# Mutating a minibinder against a Streptomyces pyridoxamine 5'-phosphate oxidase family protein

The target is a pyridoxamine 5'-phosphate oxidase family protein from Streptomyces, or possibly one domain of it: MQMTVEEVDEFLRQPRMANLVTLREDGCPTVAPLWFEWADGVARLFSGRSTGKVRRLLRDNRAALTVTAGVGEPPAWVTVEGTASIVTGGVDLARRLAPRYNGEEFAAKAISRLKGDADGLCLITITPNRILHW

The starting design is a 93-residue minibinder: GEEDYSFLKGMSEEDLKNALVFIAFLAMMKFLEELVKRGETPDINSPEFKKAMADILKLVRELMAKFGGDPNDKELTDRLTKMMYDLGNHFSD

Computed backbone of the complex, before any changes:
């Protein structure tokens, strides 16, 4: 079954575990499961700024991100292929994603009462070249 | 810690569980960010990471008991464990 553009967009907006594919120096792919946000036609992820995935993307910015439907949903998957840009930041994204993947709006109220400073993150933005779906 | 958890009073058990998952998230974030600030690369397989998880689970159990939930709720424990490993993947390689 082919999804419409709107169906792909809605699928990607749900809090799905994304498998991020990055390339090692020898071209071998490596994969890590991460939380992500789909908005404004791009995928956004946060990472610790000293991680291997950040170093790999700084060397070779080609990336893929694949997500699949959960058990009990109609079968589907989407792959976003594109290029990554990396900037400092990502704390606000981490704070948005936590309730979406782990809780309800009450979690958001808890975050406003519990404060912290985080400087060790990067924001990864993947700009699609191609979106594959089934 | 010195955190004030009184805002949890009066929550339904479902809301309490959701709030505690997020409290655990913030605690694990703080642990991971402190490691990065010290120039360390977090390792989800390390004794330090496992100890941090255990300490956070203990805090959650204590708060569940204090605010009228079941401190031995297996579904909550599984959610917390999954969340902390998922978050750890953002900081590890």
């Amino acid at each position: 079954m082919q999804m419409t553009v709107e169906e792909v967009d809605e699928f990607l907006r749900q809090p799905r575990m994304a498998n991020l594919v990055t390339l090692r120096e020898d071209g071998c792919p490596t994969v890590a499961p991460l939380w992500f946000e789909w908005a404004d036609g791009v995928a956004r992820l946060f990472s610790g700024r000293s991680t291997g995935k950040v170093r790999r993307l700084l060397r070779d910015n080609r990336a893929a991100l694949t997500v699949t439907a959960g058990v009990g949903e109609p079968p589907a998957w989407v792959t976003v292929e594109g290029t990554a840009s990396i900037v400092t930041g990502g704390v606000d994204l981490a704070r948005r994603l936590a309730p979406r993947y782990n809780g309800e709006e009450f979690a958001a109220k808890a975050i406003s009462r519990l404060k912290g400073d985080a400087d060790g993150l990067c924001l990864i933005t993947i700009t699609p070249n191609r979106i594959l779906h089934w | 810690g010195e955190e004030d958890y009184s805002f949890l009073k009066g929550m339904s058990e479902e809301d309490l569980k959701n709030a505690l998952v997020f409290i655990a998230f913030l605690a694990m974030m703080k642990f991971l960010e402190e490691l990065v600030k010290r120039g360390e690369t977090p390792d989800i397989n390390s004794p330090e990471f496992k100890k941090a998880m255990a300490d956070i689970l203990k805090l959650v159990r204590e708060l569940m008991a204090k605010f009228g939930g079941d401190p031995n709720d297996k579904e909550l424990t599984d959610r917390l464990t999954k969340m902390m490993y998922d978050l750890g993947n953002h900081f590890s390689d």

The site spans target strands carrying Leu34, Phe46 and Leu121, the neighbouring Trp35, a helical surface around Ala98, Asn102 and Ile111, and a loop running through Leu114 to Gly120. The binder's first helix lies mainly against the helical surface and the loop, while its third helix reaches the strands. All structures and outcomes here are computed, and none has been checked by experiment.

## 1. His90 to Gln

Q: What happens when binder His90, in the third helix, becomes Gln?

A: The mutation is predicted to be deleterious. Gln keeps the contacts with target Leu34, Trp35 and Phe46 and most of the hydrogen bonding, but the backbone-to-backbone bond with Gly48 disappears. Binder Phe7 also leaves target Arg113. The rigid ring may position the binder's backbone better than a flexible amide, and His90 stays.

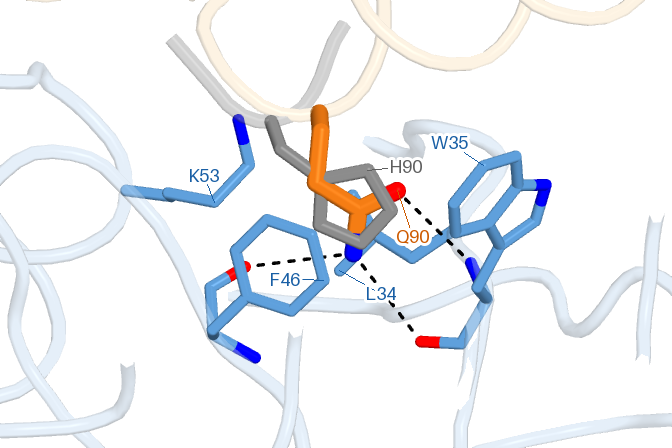
His90 to Gln, with the old side chain gray, the new one orange, and target Leu34, Trp35, Phe46 and Lys53 blue. Throughout, dashed lines are the polar contacts of just the one model drawn; only those that persist from model to model count as bonds in the text.

## 2. Glu33 to Asn

Q: How does the design fare with Asn replacing Glu33 in its first helix?

A: This variant is predicted to be beneficial and becomes the best design so far. Glu only rests against target Ala118, whereas Asn also hydrogen bonds to the backbone of Asp119 and Gly120. Those bonds may help, but so may removing a negative charge beside an acidic loop.

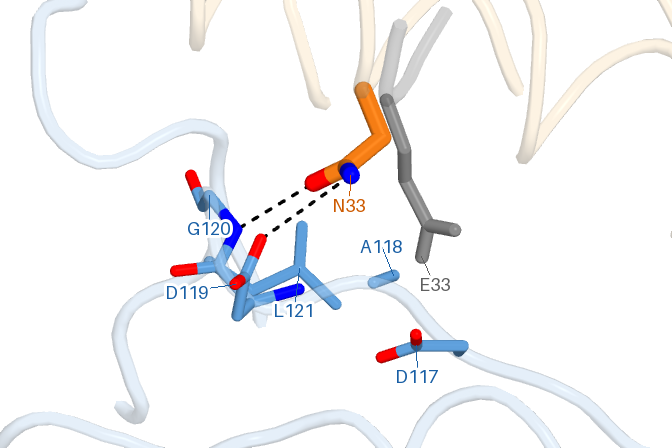
Glu33 to Asn beside target Ala118, Asp119 and Gly120.

## 3. Arg79 to Ile

Q: With Asn33 carried forward, what does Arg79 to Ile do in the binder's third helix?

A: The predicted effect is deleterious, so Arg remains. It hydrogen bonds to the backbone of target Asn102, while the shorter, nonpolar Ile finds no lasting partner. Elsewhere, binder Met11 meets target Phe106, but binder Asp15 approaches target Glu105, a potentially repulsive pairing.

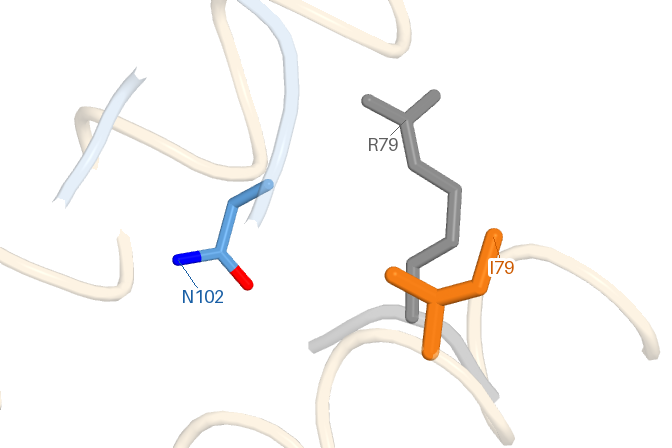
Arg79 to Ile with target Asn102.

## 4. Phe91 to Met

Q: What follows from exchanging Phe91, at the end of the binder's third helix, for Met?

A: The exchange is predicted to be deleterious and is dropped. Both residues touch target Gly48 and Leu121, and the variant even adds contacts, including a hydrogen bond from binder Asp86 to target Trp35. The contacts do not explain the result.

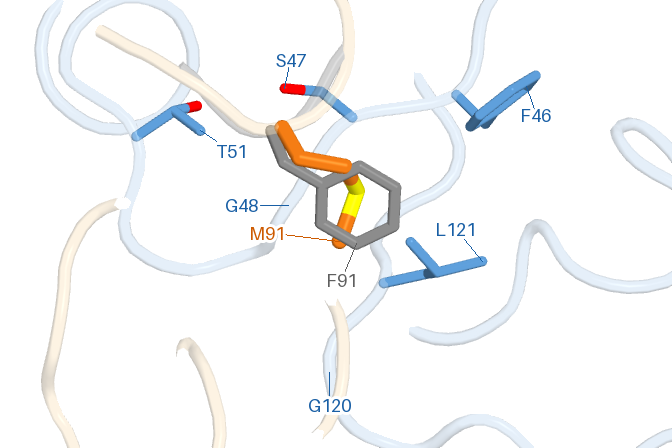
Phe91 to Met near target Phe46, Gly48 and Leu121.

## 5. Phe7 to Tyr

Q: Does it matter if Phe7, in a binder loop, becomes Tyr?

A: The prediction is neutral, and Phe stays. Tyr still lies against target Arg113 and also reaches Lys109, with no evident benefit from the added contact.

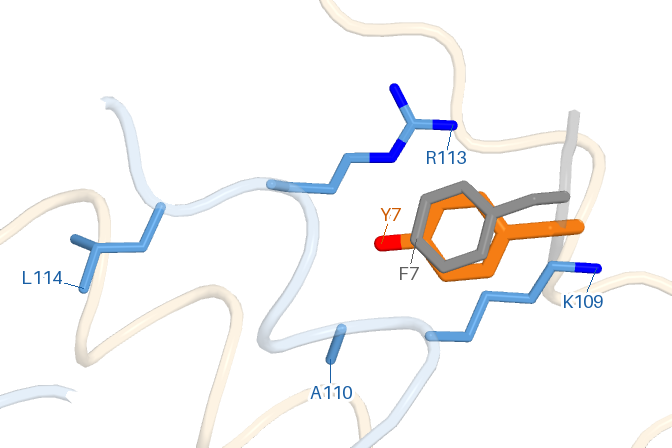
Phe7 to Tyr alongside target Lys109 and Arg113.

## 6. Leu26 to Phe

Q: How does Phe compare with Leu26 in the binder's first helix?

A: This mutation is predicted to be neutral, leaving Leu in place. Either side chain sits against target Leu114, which suggests room for a larger hydrophobic group but no reward for it.

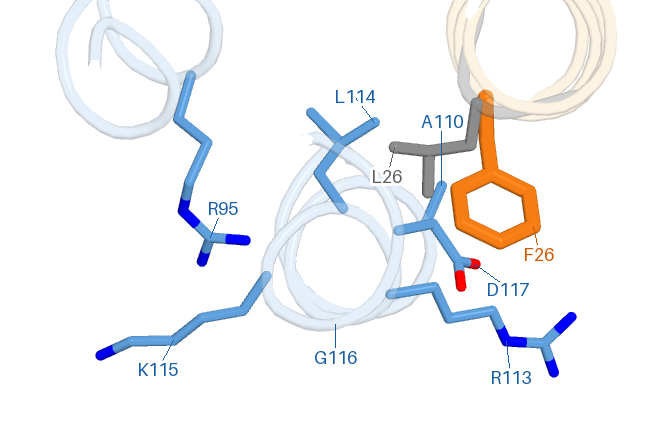
Leu26 to Phe near target Leu114 and Lys115.

## 7. Met29 to Leu

Q: One turn along the same helix, what comes of mutating binder Met29 to Leu?

A: Leu is predicted to be strongly beneficial and joins Asn33 in the best design so far. Met only grazes target Ala94, Ala118 and Leu121, whereas Leu settles against Ala118. Binder Phe22 and Phe25 also gain contact with target Arg95. The branched, less flexible side chain may seat this whole stretch of helix better.

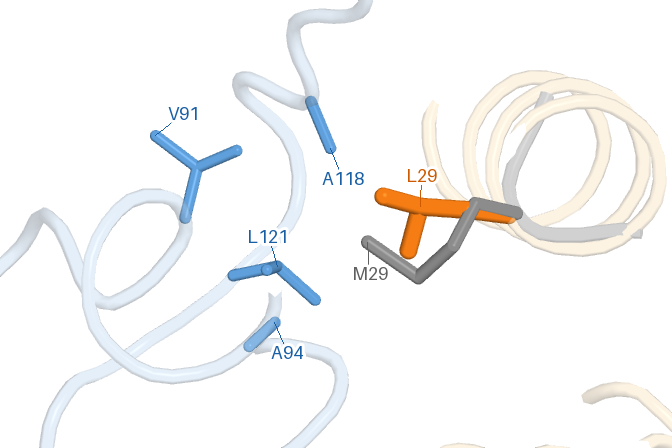
Met29 to Leu among target Val91, Ala94, Ala118 and Leu121.

## 8. Asn89 to Phe

Q: What if Asn89 in the binder's third helix becomes Phe?

A: A neutral effect is predicted, and Asn is retained. The ring adds contact with target Pro33. The hydrogen bond to target Lys53 persists, as it comes from the binder's backbone.

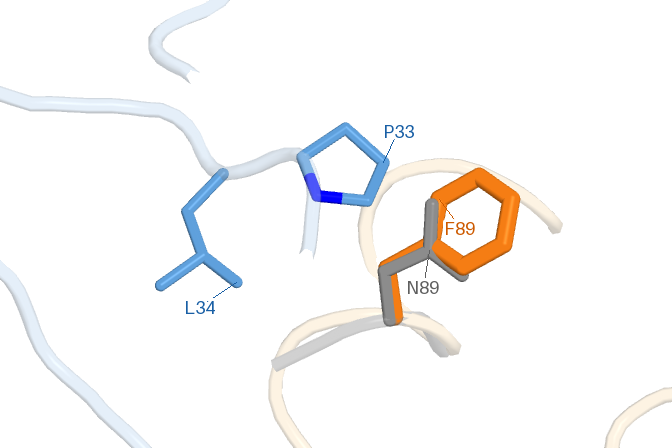
Asn89 to Phe beside target Pro33 and Leu34.

## 9. Leu87 to Phe

Q: How does the binder respond to Leu87 to Phe, also in its third helix?

A: The variant is predicted to be neutral and is not kept. Phe touches target Trp35 and Phe46 just as Leu does. Some contacts elsewhere lapse at no apparent net cost, including binder Phe22 with target Arg95 and binder Phe25 with target Trp35.

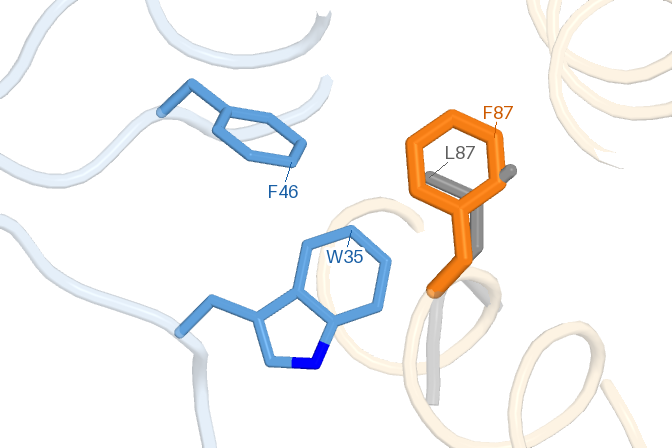
Leu87 to Phe with target Trp35 and Phe46.

## 10. Phe22 to Val

Q: What is the effect of Val in place of Phe22 in the binder's first helix?

A: It is predicted to be strongly deleterious, so Phe stays. The ring spans target Arg95, Ala98, Pro99, Ile111 and Leu114. Val keeps only Ile111 of these, picking up Ala107 and Ala110 instead, and binder Phe25 loses target Arg95. Val is probably too small to bridge this broad patch.

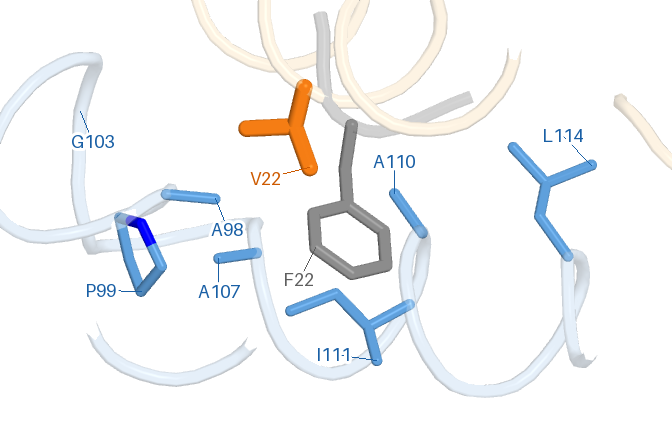
Phe22 to Val among target Ala98, Pro99, Ala107, Ile111 and Leu114.

## 11. Asn33 to Pro

Q: What happens when Asn33 in the binder's first helix becomes Pro?

A: Pro is predicted to be neutral, and Asn carries on. The contact with target Ala118 and hydrogen bonds to Asp119 and Gly120 give way to contact with Leu121. Binder Lys37 loses its salt bridge to target Asp119, while binder Leu29 gains target Ala94. New packing may compensate, or shedding Glu's charge may matter more than Asn's hydrogen bonds.

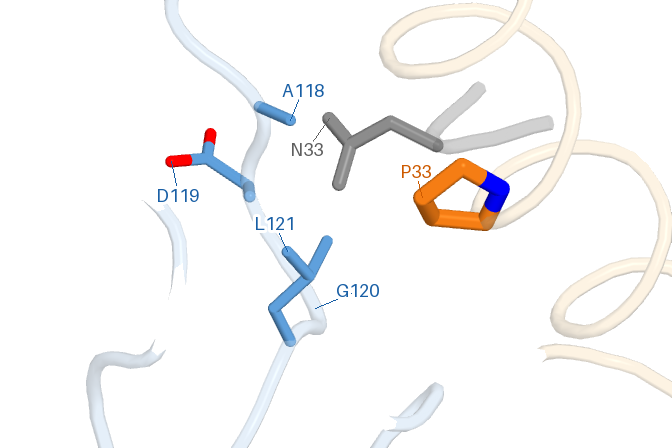
Asn33 to Pro beside target Ala118, Asp119, Gly120 and Leu121.

## 12. Leu29 to Arg

Q: How does Arg fare in place of Leu29 in the binder's first helix?

A: The prediction is strongly deleterious, and Leu remains. Arg trades the contact with target Ala118 for a hydrogen bond to the Asp117 backbone and brings its positive charge close to target Arg95. Binder Phe22 and Phe25 both lose Arg95, suggesting that repulsion disturbs the neighbouring packing.

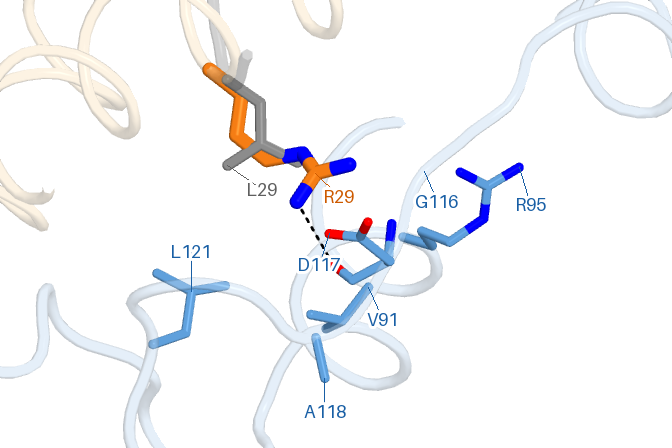
Leu29 to Arg near target Arg95, Asp117 and Ala118.

## 13. Asn89 to Gln

Q: What does lengthening Asn89 to Gln do in the binder's third helix?

A: The change is predicted to be neutral and is set aside. Like Phe, Gln reaches target Pro33 and preserves the backbone hydrogen bond to target Lys53. Side-chain identity seems to matter little here.

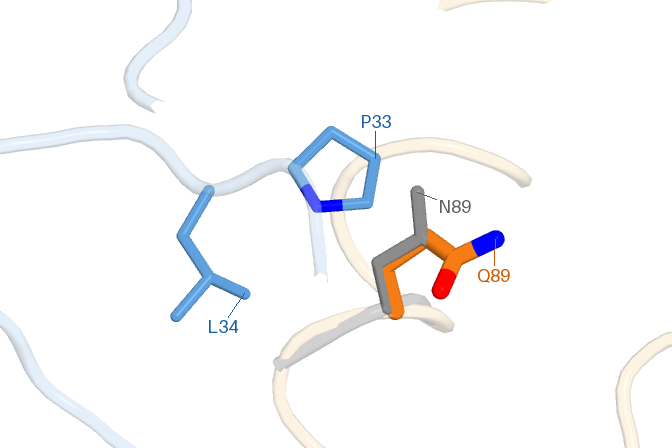
Asn89 to Gln with target Pro33 and Leu34.

## 14. Val21 to Ile

Q: What results from Val21 to Ile in the binder's first helix?

A: This mutation is predicted to be deleterious, so Val is kept. Val rests against target Asn102, whereas Ile, although larger, only brushes it. The extra carbon may be awkward to accommodate.

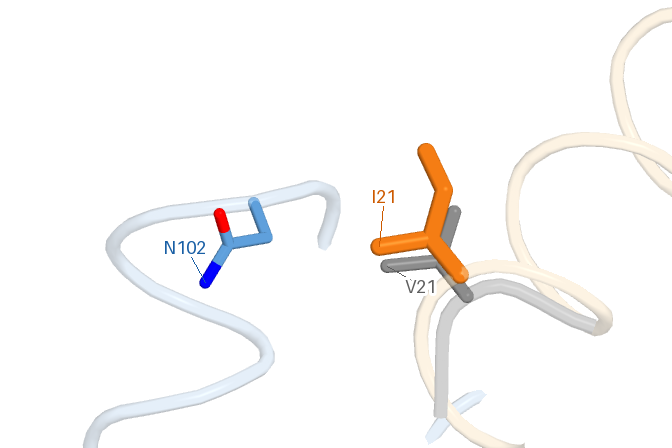
Val21 to Ile beside target Asn102.

## 15. Phe22 to Arg

Q: How does the design fare if Phe22 in its first helix becomes Arg?

A: A strongly deleterious effect is predicted, and Phe again stays. Arg abandons the ring's entire patch and touches only target Glu105. Binder Phe7 and Ile23 lose target Leu114, and binder Phe25 loses target Arg95. Together with Val, this suggests that the position needs both bulk and a nonpolar surface.

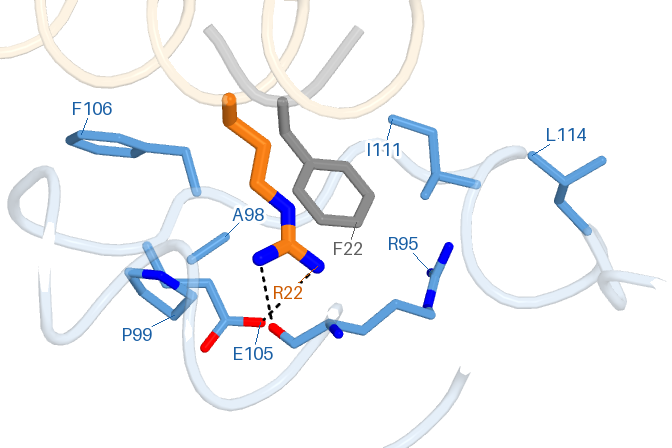
Phe22 to Arg with target Arg95, Ala98, Glu105, Ile111 and Leu114.

## 16. Leu26 to Arg

Q: What comes of replacing Leu26 in the binder's first helix with Arg?

A: The variant is predicted to be strongly deleterious and is discarded. Arg still touches target Leu114 and adds contact with Lys115, including a hydrogen bond to its backbone. However, binder Phe22 and Phe25 lose target Arg95, and binder Ile23 loses target Leu114. Since Phe is tolerated here, charge is a likelier cause than size.

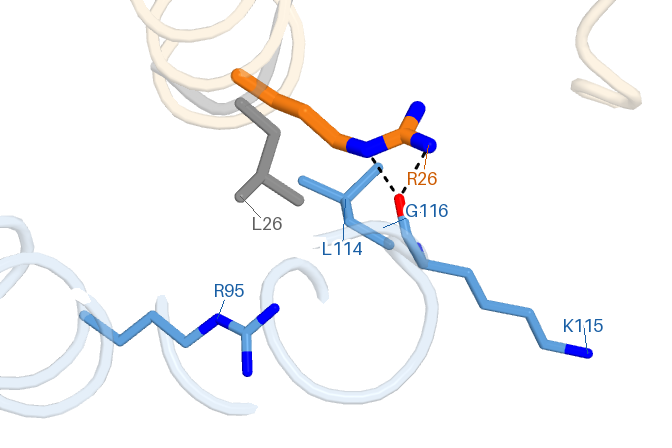
Leu26 to Arg near target Arg95, Leu114 and Lys115.

## What the predictions favor

The best design overall carries Glu33 to Asn and Met29 to Leu: GEEDYSFLKGMSEEDLKNALVFIAFLAMLKFLNELVKRGETPDINSPEFKKAMADILKLVRELMAKFGGDPNDKELTDRLTKMMYDLGNHFSD

It is predicted to be far better than the start, and its interface is modelled with confidence.

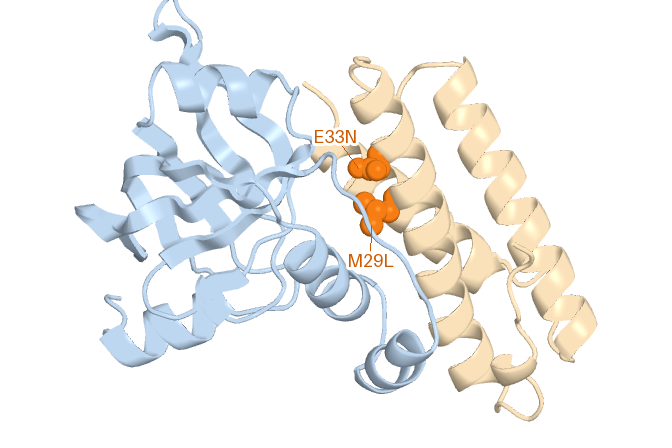
The final complex, with the target pale blue, the binder pale orange, and the mutated side chains Leu29 and Asn33 as orange spheres.

In the binder's first helix, the predictions favor a hydrophobic face against target Arg95, Ala98, Leu114 and Ala118. That means a broad aromatic ring at position 22, Leu or Phe at 26, and Leu at 29, with Val preferred to Ile at 21. Binder Phe25 is never mutated, but its contact with target Arg95 appears with the large gain and vanishes with every large loss. At binder position 33, uncharged Asn or Pro suits the acidic target loop better than Glu.

In the third helix, they favor Arg79 reaching the backbone of target Asn102, His90 against the target strands, and Phe91 over target Gly48 and Leu121. Binder positions 7, 87 and 89 tolerate the substitutions tried.

The main things to avoid are Arg at binder positions 22, 26 or 29 and a small side chain at 22. On this face, a new hydrogen bond is not predicted to make up for lost hydrophobic packing.